# Side-chain changes in a minibinder against a LysR family regulator

The target was a LysR family transcriptional regulator from *Xenorhabdus griffiniae*, possibly a single domain of it. The site was a largely helical surface of hydrophobic residues interspersed with polar ones.

Target sequence: QYSLKIVNFMLSHINGVVMILSKKINHFFSVVECGSFKNASKRIHISPPALCKSISDIEEILEVKLFNRSNKGATLTAQGENLYKYLLPIRDNVESIRSRFLQSKKKKNLK

Starting minibinder, 74 residues: MNEKEELEELDLETLKEILETLRRALNHFKKLFEFLEKTGFSSPKAKKFLMAMYKAVKGDYDKAKNAVIKEEKK

A model of the two together, with the target as the first chain:
Amino acid sequence: QYSLKIVNFMLSHINGVVMILSKKINHFFSVVECGSFKNASKRIHISPPALCKSISDIEEILEVKLFNRSNKGATLTAQGENLYKYLLPIRDNVESIRSRFLQSKKKKNLK
Amino acid sequence: MNEKEELEELDLETLKEILETLRRALNHFKKLFEFLEKTGFSSPKAKKFLMAMYKAVKGDYDKAKNAVIKEEKK
């Protein structure tokens, strides 16, 4: 009874936990993993200018440069590499939570 | 079936795994904040942004912990 209420409450907050890793942080991860703004924009289905703006926005908030900008790709600055190092385990743990809920896919197949 | 049916009961073991995963995320935030303090990558705006992320995860951790405690007392 009470555990069902708590589970319902937690499920509504799992979306909140995922949303806390802001879209801009997830854009940052995509550029790092793809090695370029062009490839990352294709992976996440937004235009390259929108992705560039998103990265510039997070750089403004953090008051640092995260990428060395080149014509052919994107490499991390020292600050970008440290941000990636410390944020990656956080992202991985949050995605692990999401995956555990999604493993109840037979429950979601009731739709 | 709507949200009610999608929210099938999670067993206590799964709740405990979620709690541990949230704890690990919080520990990594602590390491991030220690790094920020040591290196000057720590503008007030940056700290506020990252602290908001931390606080949301902490809120979920506290709720999961209470859920485990209540379930274990049954």

All structures and binding outcomes were predicted, with no experimental measurements behind them. Residues belong to the binder unless assigned to the target.

## 1. Positions 41 and 60

With isoleucine in place of Phe41 and glutamine in place of Asp60, binding was predicted to be better. Loop residue 41 still lay against target Val64 and Gln79. Gln60 settled against target His13, which Asp60 had only grazed, and Ala46 gained a backbone hydrogen bond with target Ile61. Both changes were carried forward, although neither could be credited alone.

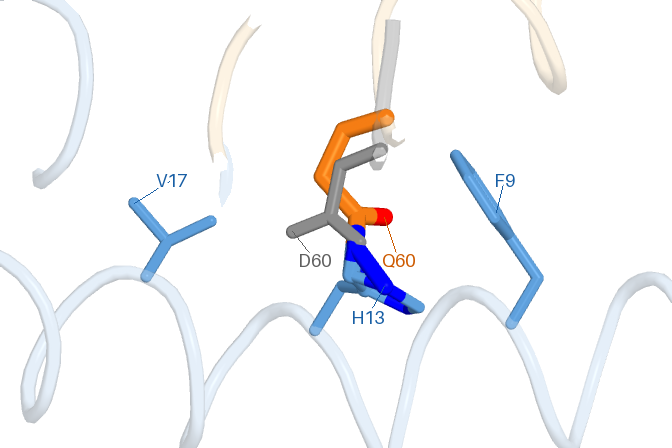
Glutamine (new side chain, orange) in place of Asp60 (old, gray), with target Phe9, His13 and Val17 (blue). The close-ups each come from a single predicted structure, whose polar contacts are dashed; the description keeps to bonds found in a majority of the models.

## 2. Position 25

Arginine in place of Ala25 greatly lowered predicted affinity relative to the best design so far. The alanine, in helix 2, had lightly touched target Ile90 and Asn93. The candidate could not be placed reliably, perhaps because this spot lacked room for a long, charged side chain.

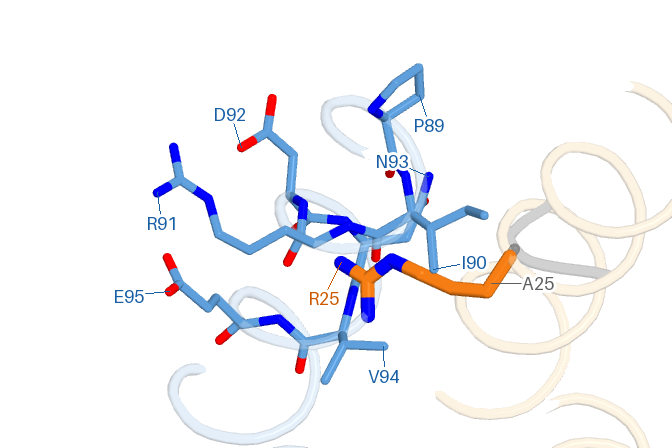
Arginine in place of Ala25, overlaid on the earlier pose near target Ile90 and Asn93.

## 3. Positions 8 and 46

For arginine in place of Glu8 and leucine in place of Ala46, computed binding was sharply down. Arg8 found a new contact with target Leu4, but the binder shifted: position 46 lost its hydrogen bond to target Ile61 and most of its packing against target Leu62, while Phe49 left target Ile61. Crowding by leucine was a plausible cause, though not isolated.

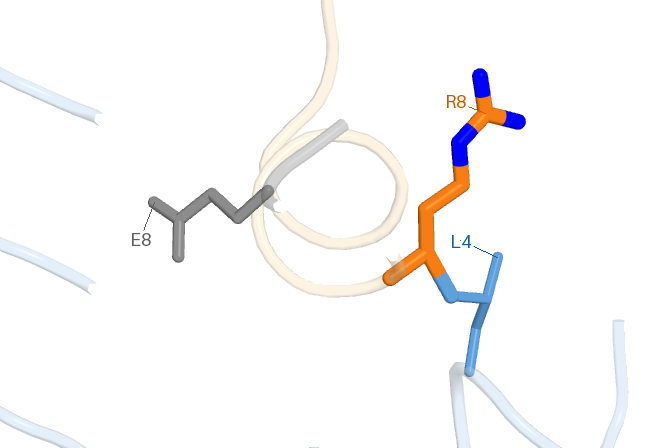
Arginine in place of Glu8 near target Leu4, with the old binder overlaid on the new pose.

## 4. Position 6

According to the model, aspartate in place of Glu6 left binding essentially unaffected. Neither acidic side chain made steady contact with the target from helix 1, and the change was not kept.

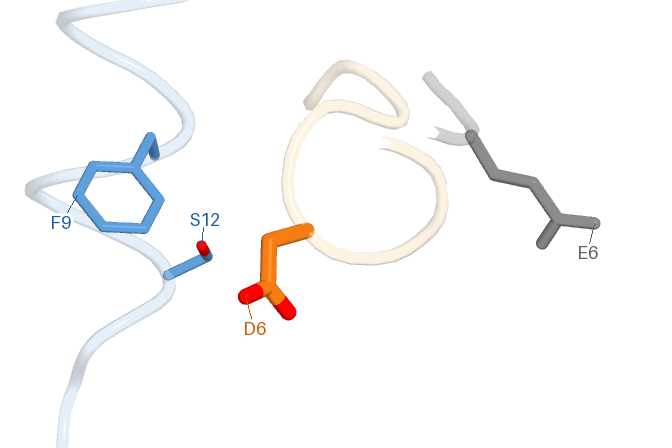
Aspartate in place of Glu6, with target Phe9 and Ser12 and the old binder overlaid on the new pose.

## 5. Positions 5 and 32

With alanine in place of Glu5 and lysine in place of Leu32, expected binding was greatly reduced. No reliable arrangement of the complex emerged. Glu5 had made no steady contact, whereas Leu32 had rested on target Tyr86, so putting a charge into that hydrophobic contact was the likelier cause.

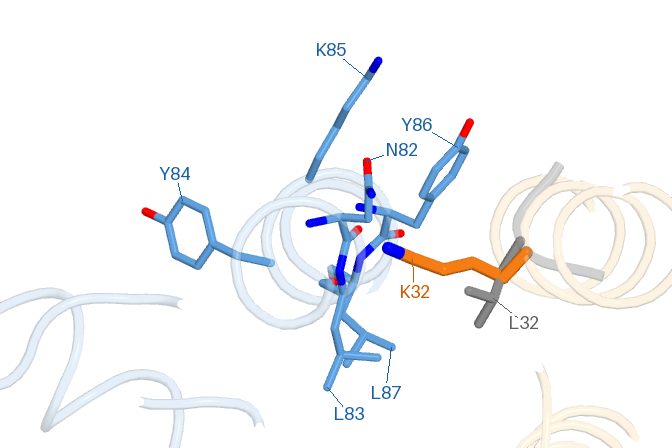
Lysine in place of Leu32, overlaid on the earlier pose near target Leu83 and Tyr86.

## 6. Position 60

Given asparagine in place of Gln60, the binder was predicted to bind about as strongly. The shorter amide still met target His13 and also reached target Val17. Phe49 gained contact with target Ser22, while Ser43 left target Glu63. Gln60 was retained.

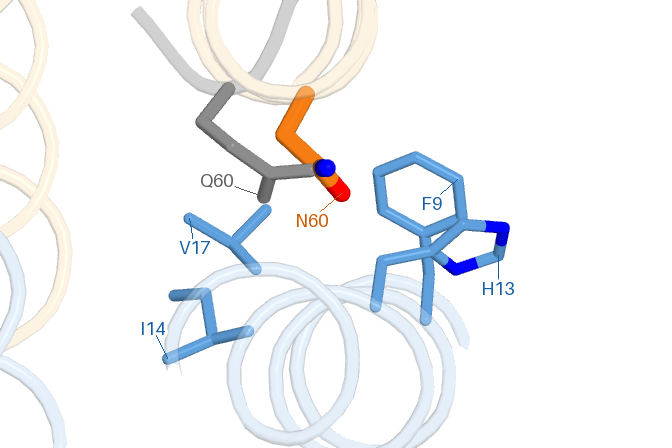
Asparagine in place of Gln60, with target His13 and Val17.

## 7. Position 31

With arginine in place of Lys31, binding was predicted to be comparable. Both lay against target Tyr86, suggesting that either long, basic side chain could cover the ring. Leu7 gained contact with target Phe9, but the change was not kept.

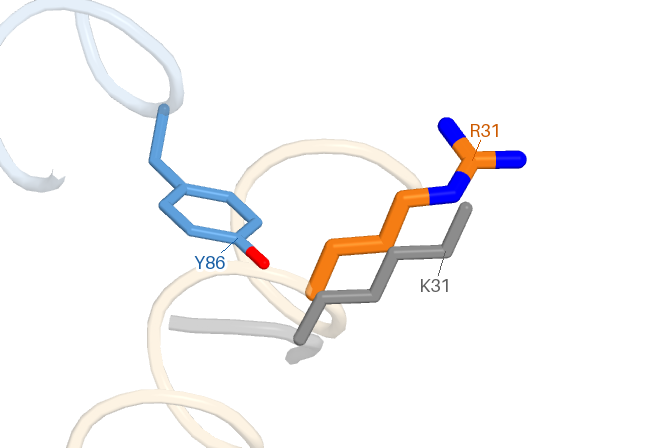
Arginine in place of Lys31, with target Tyr86.

## 8. Position 22

Tyrosine in place of Leu22 raised predicted affinity and was carried forward. It preserved this helix 2 contact with target Ile97 and added both packing and a hydrogen bond with target His13. The binder shifted, bringing Phe49 against target Ser22 while losing the Ser43 contact and the Ala46 hydrogen bond. A ring tipped with a hydroxyl apparently suited a spot between hydrophobic and polar neighbors.

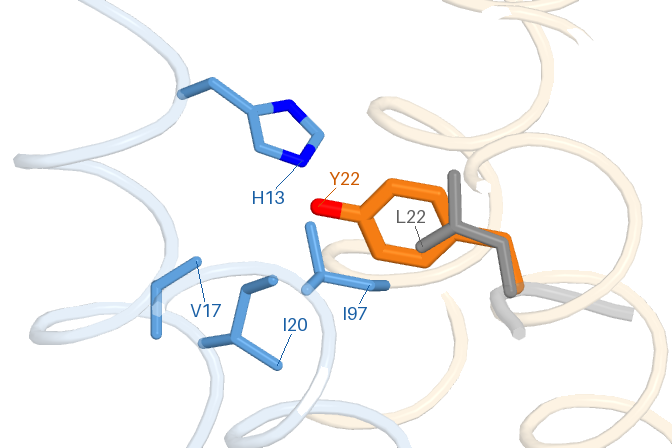
Tyrosine in place of Leu22, with target His13 and Ile97.

## 9. Positions 10 and 29

For phenylalanine in place of Leu10 and leucine in place of Phe29, computed binding fell steeply. Loop residue Leu10 had nestled among target Phe9, Met10 and Phe101, and Phe29 had covered target Ile90. The candidate had no dependable placement. Both positions remained hydrophobic, so shape probably mattered at one or both.

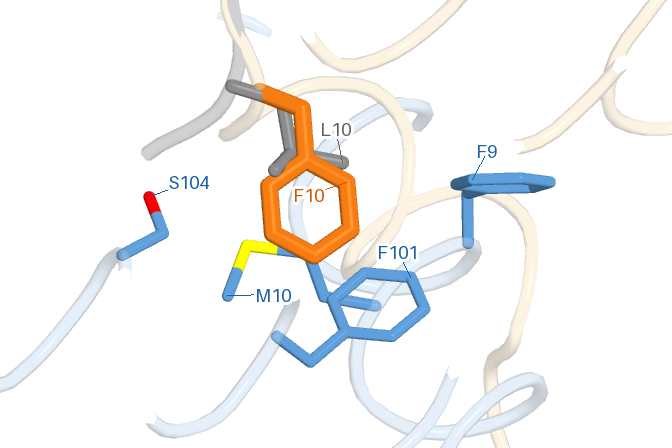
Phenylalanine in place of Leu10, overlaid on the earlier pose near target Phe9, Met10 and Phe101.

## 10. Positions 8 and 45

In the model, tyrosine in place of Glu8 and valine in place of Lys45 decreased binding. Tyr8 made new contacts with target Phe101 and Lys105, but Val45 scarcely reached target Ile61, where the longer lysine had rested. The binder shifted, and Tyr22 lost its packing against target His13. The losses apparently outweighed the gains, with neither change singled out.

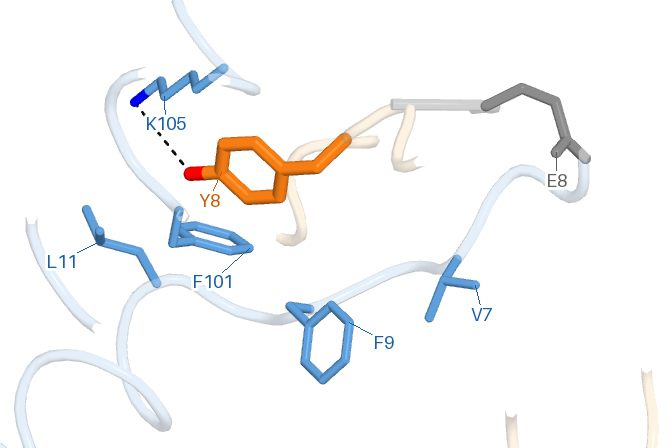
Tyrosine in place of Glu8 near target Phe101 and Lys105, with the old binder overlaid on the new pose.

## 11. Position 7

With methionine in place of Leu7, predicted binding was roughly maintained. A glancing contact with target Ile6 gave way to one with target Lys105. The binder shifted and Tyr22 lost its packing against target His13, here without evident cost. Leu7 was retained.

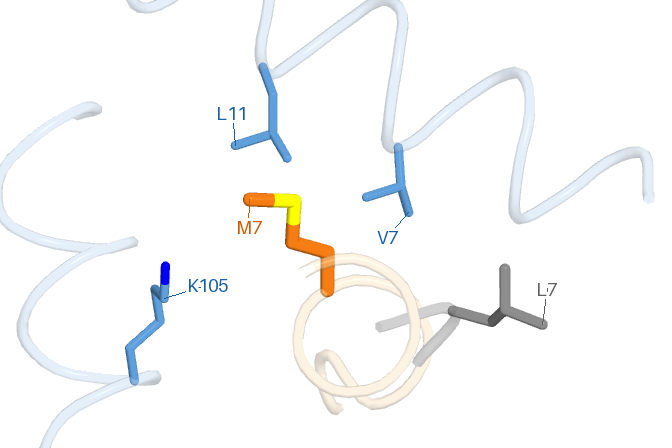
Methionine in place of Leu7 near target Lys105, with the old binder overlaid on the new pose.

## 12. Positions 18 and 63

Given glutamine in place of Ile18 and arginine in place of Lys63, the binder was expected to bind less strongly. Gln18 still met target Ile97, although a polar amide probably suited it less well. Arg63 only brushed target Phe9, against which lysine had packed, and Leu10 left target Phe101. Either change could have been responsible.

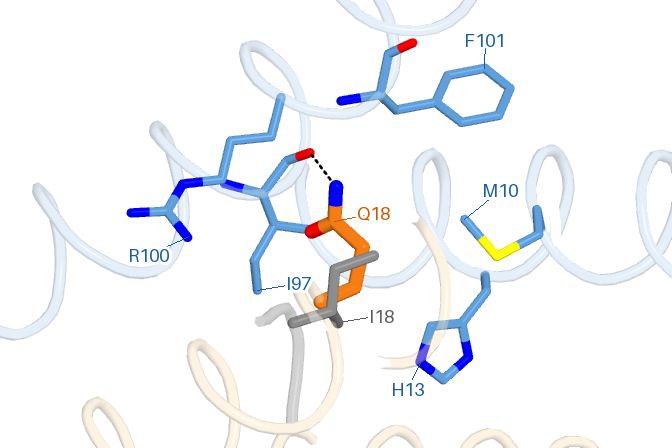
Glutamine in place of Ile18, with target Ile97 and Phe101.

## 13. Position 46

With phenylalanine in place of Ala46, binding was predicted to be far poorer. The ring kept contact with target Leu62 and reached target Leu83, but the binder moved. Along helix 3, Phe49, Leu50 and Met53 parted from target Ile61, Leu62 and Ile25, respectively. As with leucine earlier, added bulk seemed to pry this helix away.

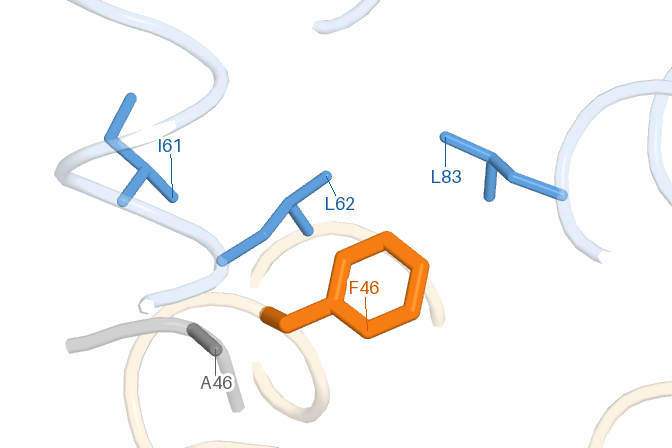
Phenylalanine in place of Ala46, with target Ile61, Leu62 and Leu83.

## 14. Position 49

Histidine in place of Phe49 greatly lowered computed affinity. Phenylalanine had spanned target Ser22, Ile25, Ile58 and Ile61; in the shifted complex, histidine retained only the last. The smaller, more polar ring was probably a poor match for this isoleucine-rich patch.

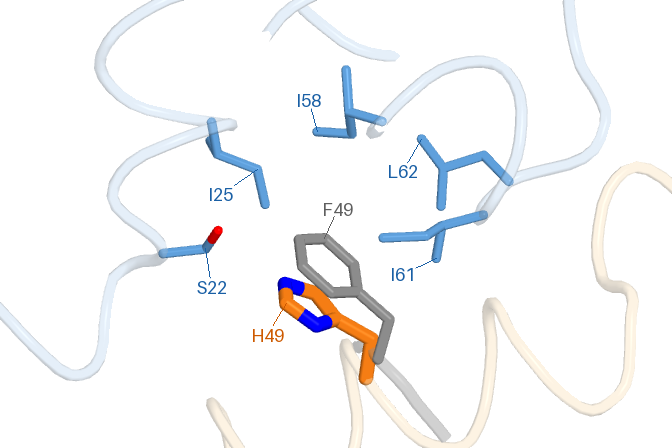
Histidine in place of Phe49, with target Ser22, Ile25, Ile58 and Ile61.

## 15. Positions 4 and 9

For alanine in place of Lys4 and glutamine in place of Glu9, predicted binding was about flat. Position 4 made no steady contact either way. Position 9 traded faint contacts with target Met10 and Ser104 for a backbone hydrogen bond to target Lys108. Thr21 gained a hydrogen bond to target Arg100, while Ile18 left target Ile97. Neither change was kept.

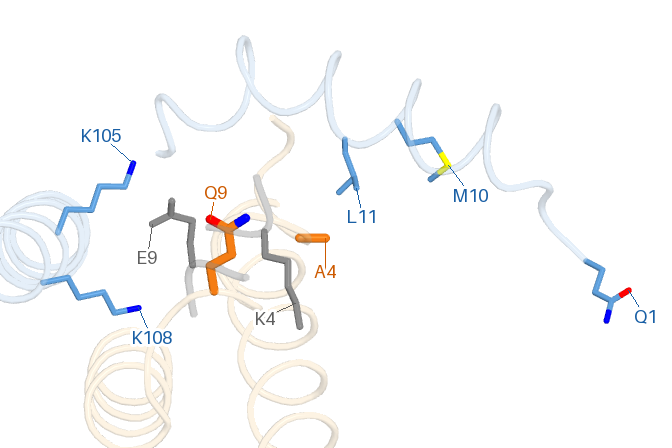
Glutamine in place of Glu9 and alanine in place of Lys4, with target Met10 and Lys108.

## 16. Position 60

According to the model, asparagine in place of Gln60, now alongside Tyr22, decreased binding. In the best design so far, Gln60 formed a hydrogen bond with target His13; asparagine merely grazed target Met10 and Ile14. The binder shifted, costing Ile18, Tyr22 and Phe49 some packing. This change had been neutral in candidate 6, suggesting that glutamine's extra reach mattered in the pose adopted with Tyr22.

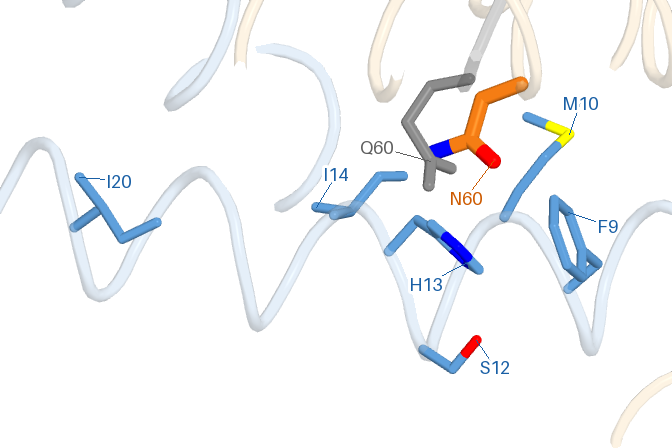
Asparagine in place of Gln60, with target Met10, His13 and Ile14.

## 17. Positions 6 and 29

With asparagine in place of Glu6 and glutamate in place of Phe29, expected binding was reduced. Position 6 still made no steady contact. Glu29 remained against target Ile90, but the binder shifted and Tyr22, Leu50 and Met53 lost packing. A carboxylate against a hydrophobic side chain was the more plausible cause.

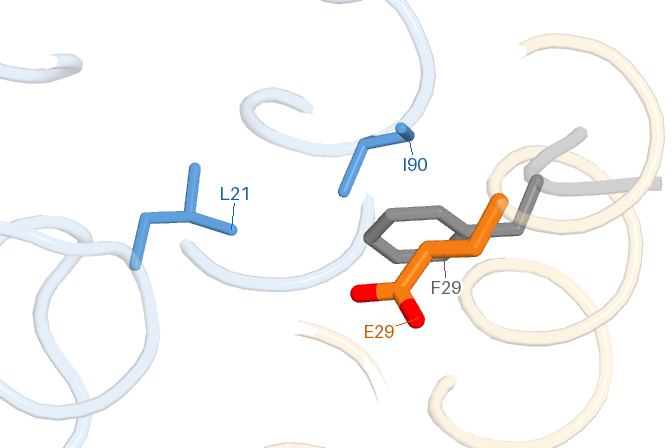
Glutamate in place of Phe29, with target Leu21 and Ile90.

## 18. Position 53

Given aspartate in place of Met53, the binder was predicted to bind more strongly, and the change was kept. Methionine had lain against target Leu21 and Ile25. Aspartate sat against target Leu21 and Ser22, forming hydrogen bonds to the serine's backbone and side chain. The short carboxylate probably suited the donors in this target loop. Elsewhere, Thr21 bonded to target Arg100, and Ile41 replaced Leu50 against target Leu62.

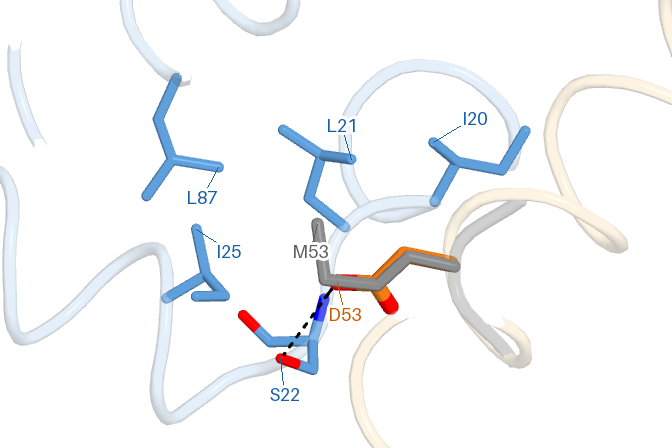
Aspartate in place of Met53, with target Leu21, Ser22 and Ile25.

## Final design and target preferences

Candidate 18 was the best overall, combining Tyr22, Ile41, Asp53 and Gln60. Its predicted binding was far better than that of the starting design, and its interface was modelled with confidence.

Final sequence: MNEKEELEELDLETLKEILETYRRALNHFKKLFEFLEKTGISSPKAKKFLMADYKAVKGQYDKAKNAVIKEEKK

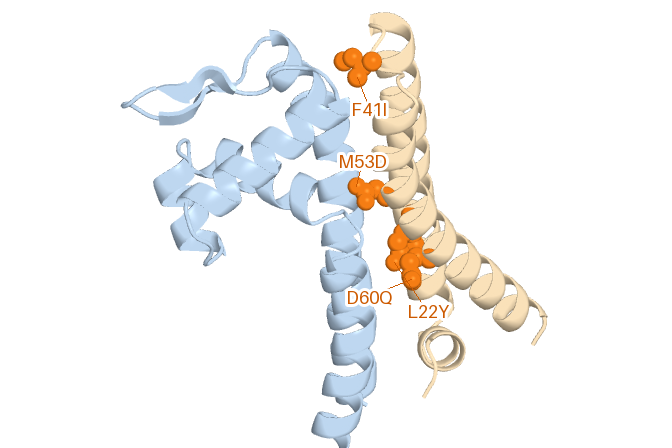
The final complex, with the target pale blue, the binder pale orange and side chains differing from the start as orange spheres.

The predictions favored an interface carried by binder helices 2 and 3. Along helix 2, they favored hydrophobic side chains at positions 18, 29 and 32, facing target Ile97, Ile90 and Tyr86, although that evidence came from paired changes. Leu10 and Ile41 added hydrophobic contacts from the loops. Along helix 3, they favored a small residue at 46 against target Leu62, and phenylalanine at 49 against target Ile25 and Ile61.

Polar groups were favored at selected spots: aspartate at 53 for target Ser22, tyrosine at 22 and glutamine at 60. The latter two had bonded to target His13 earlier, but in the final model lay against target Ile97 and Ile20, respectively, so those bonds may not fully explain their value.

The predictions disfavored bulk at 46, arginine at 25, histidine at 49 and probably charge at 29 or 32. No candidate with a change in helix 1 improved predicted binding.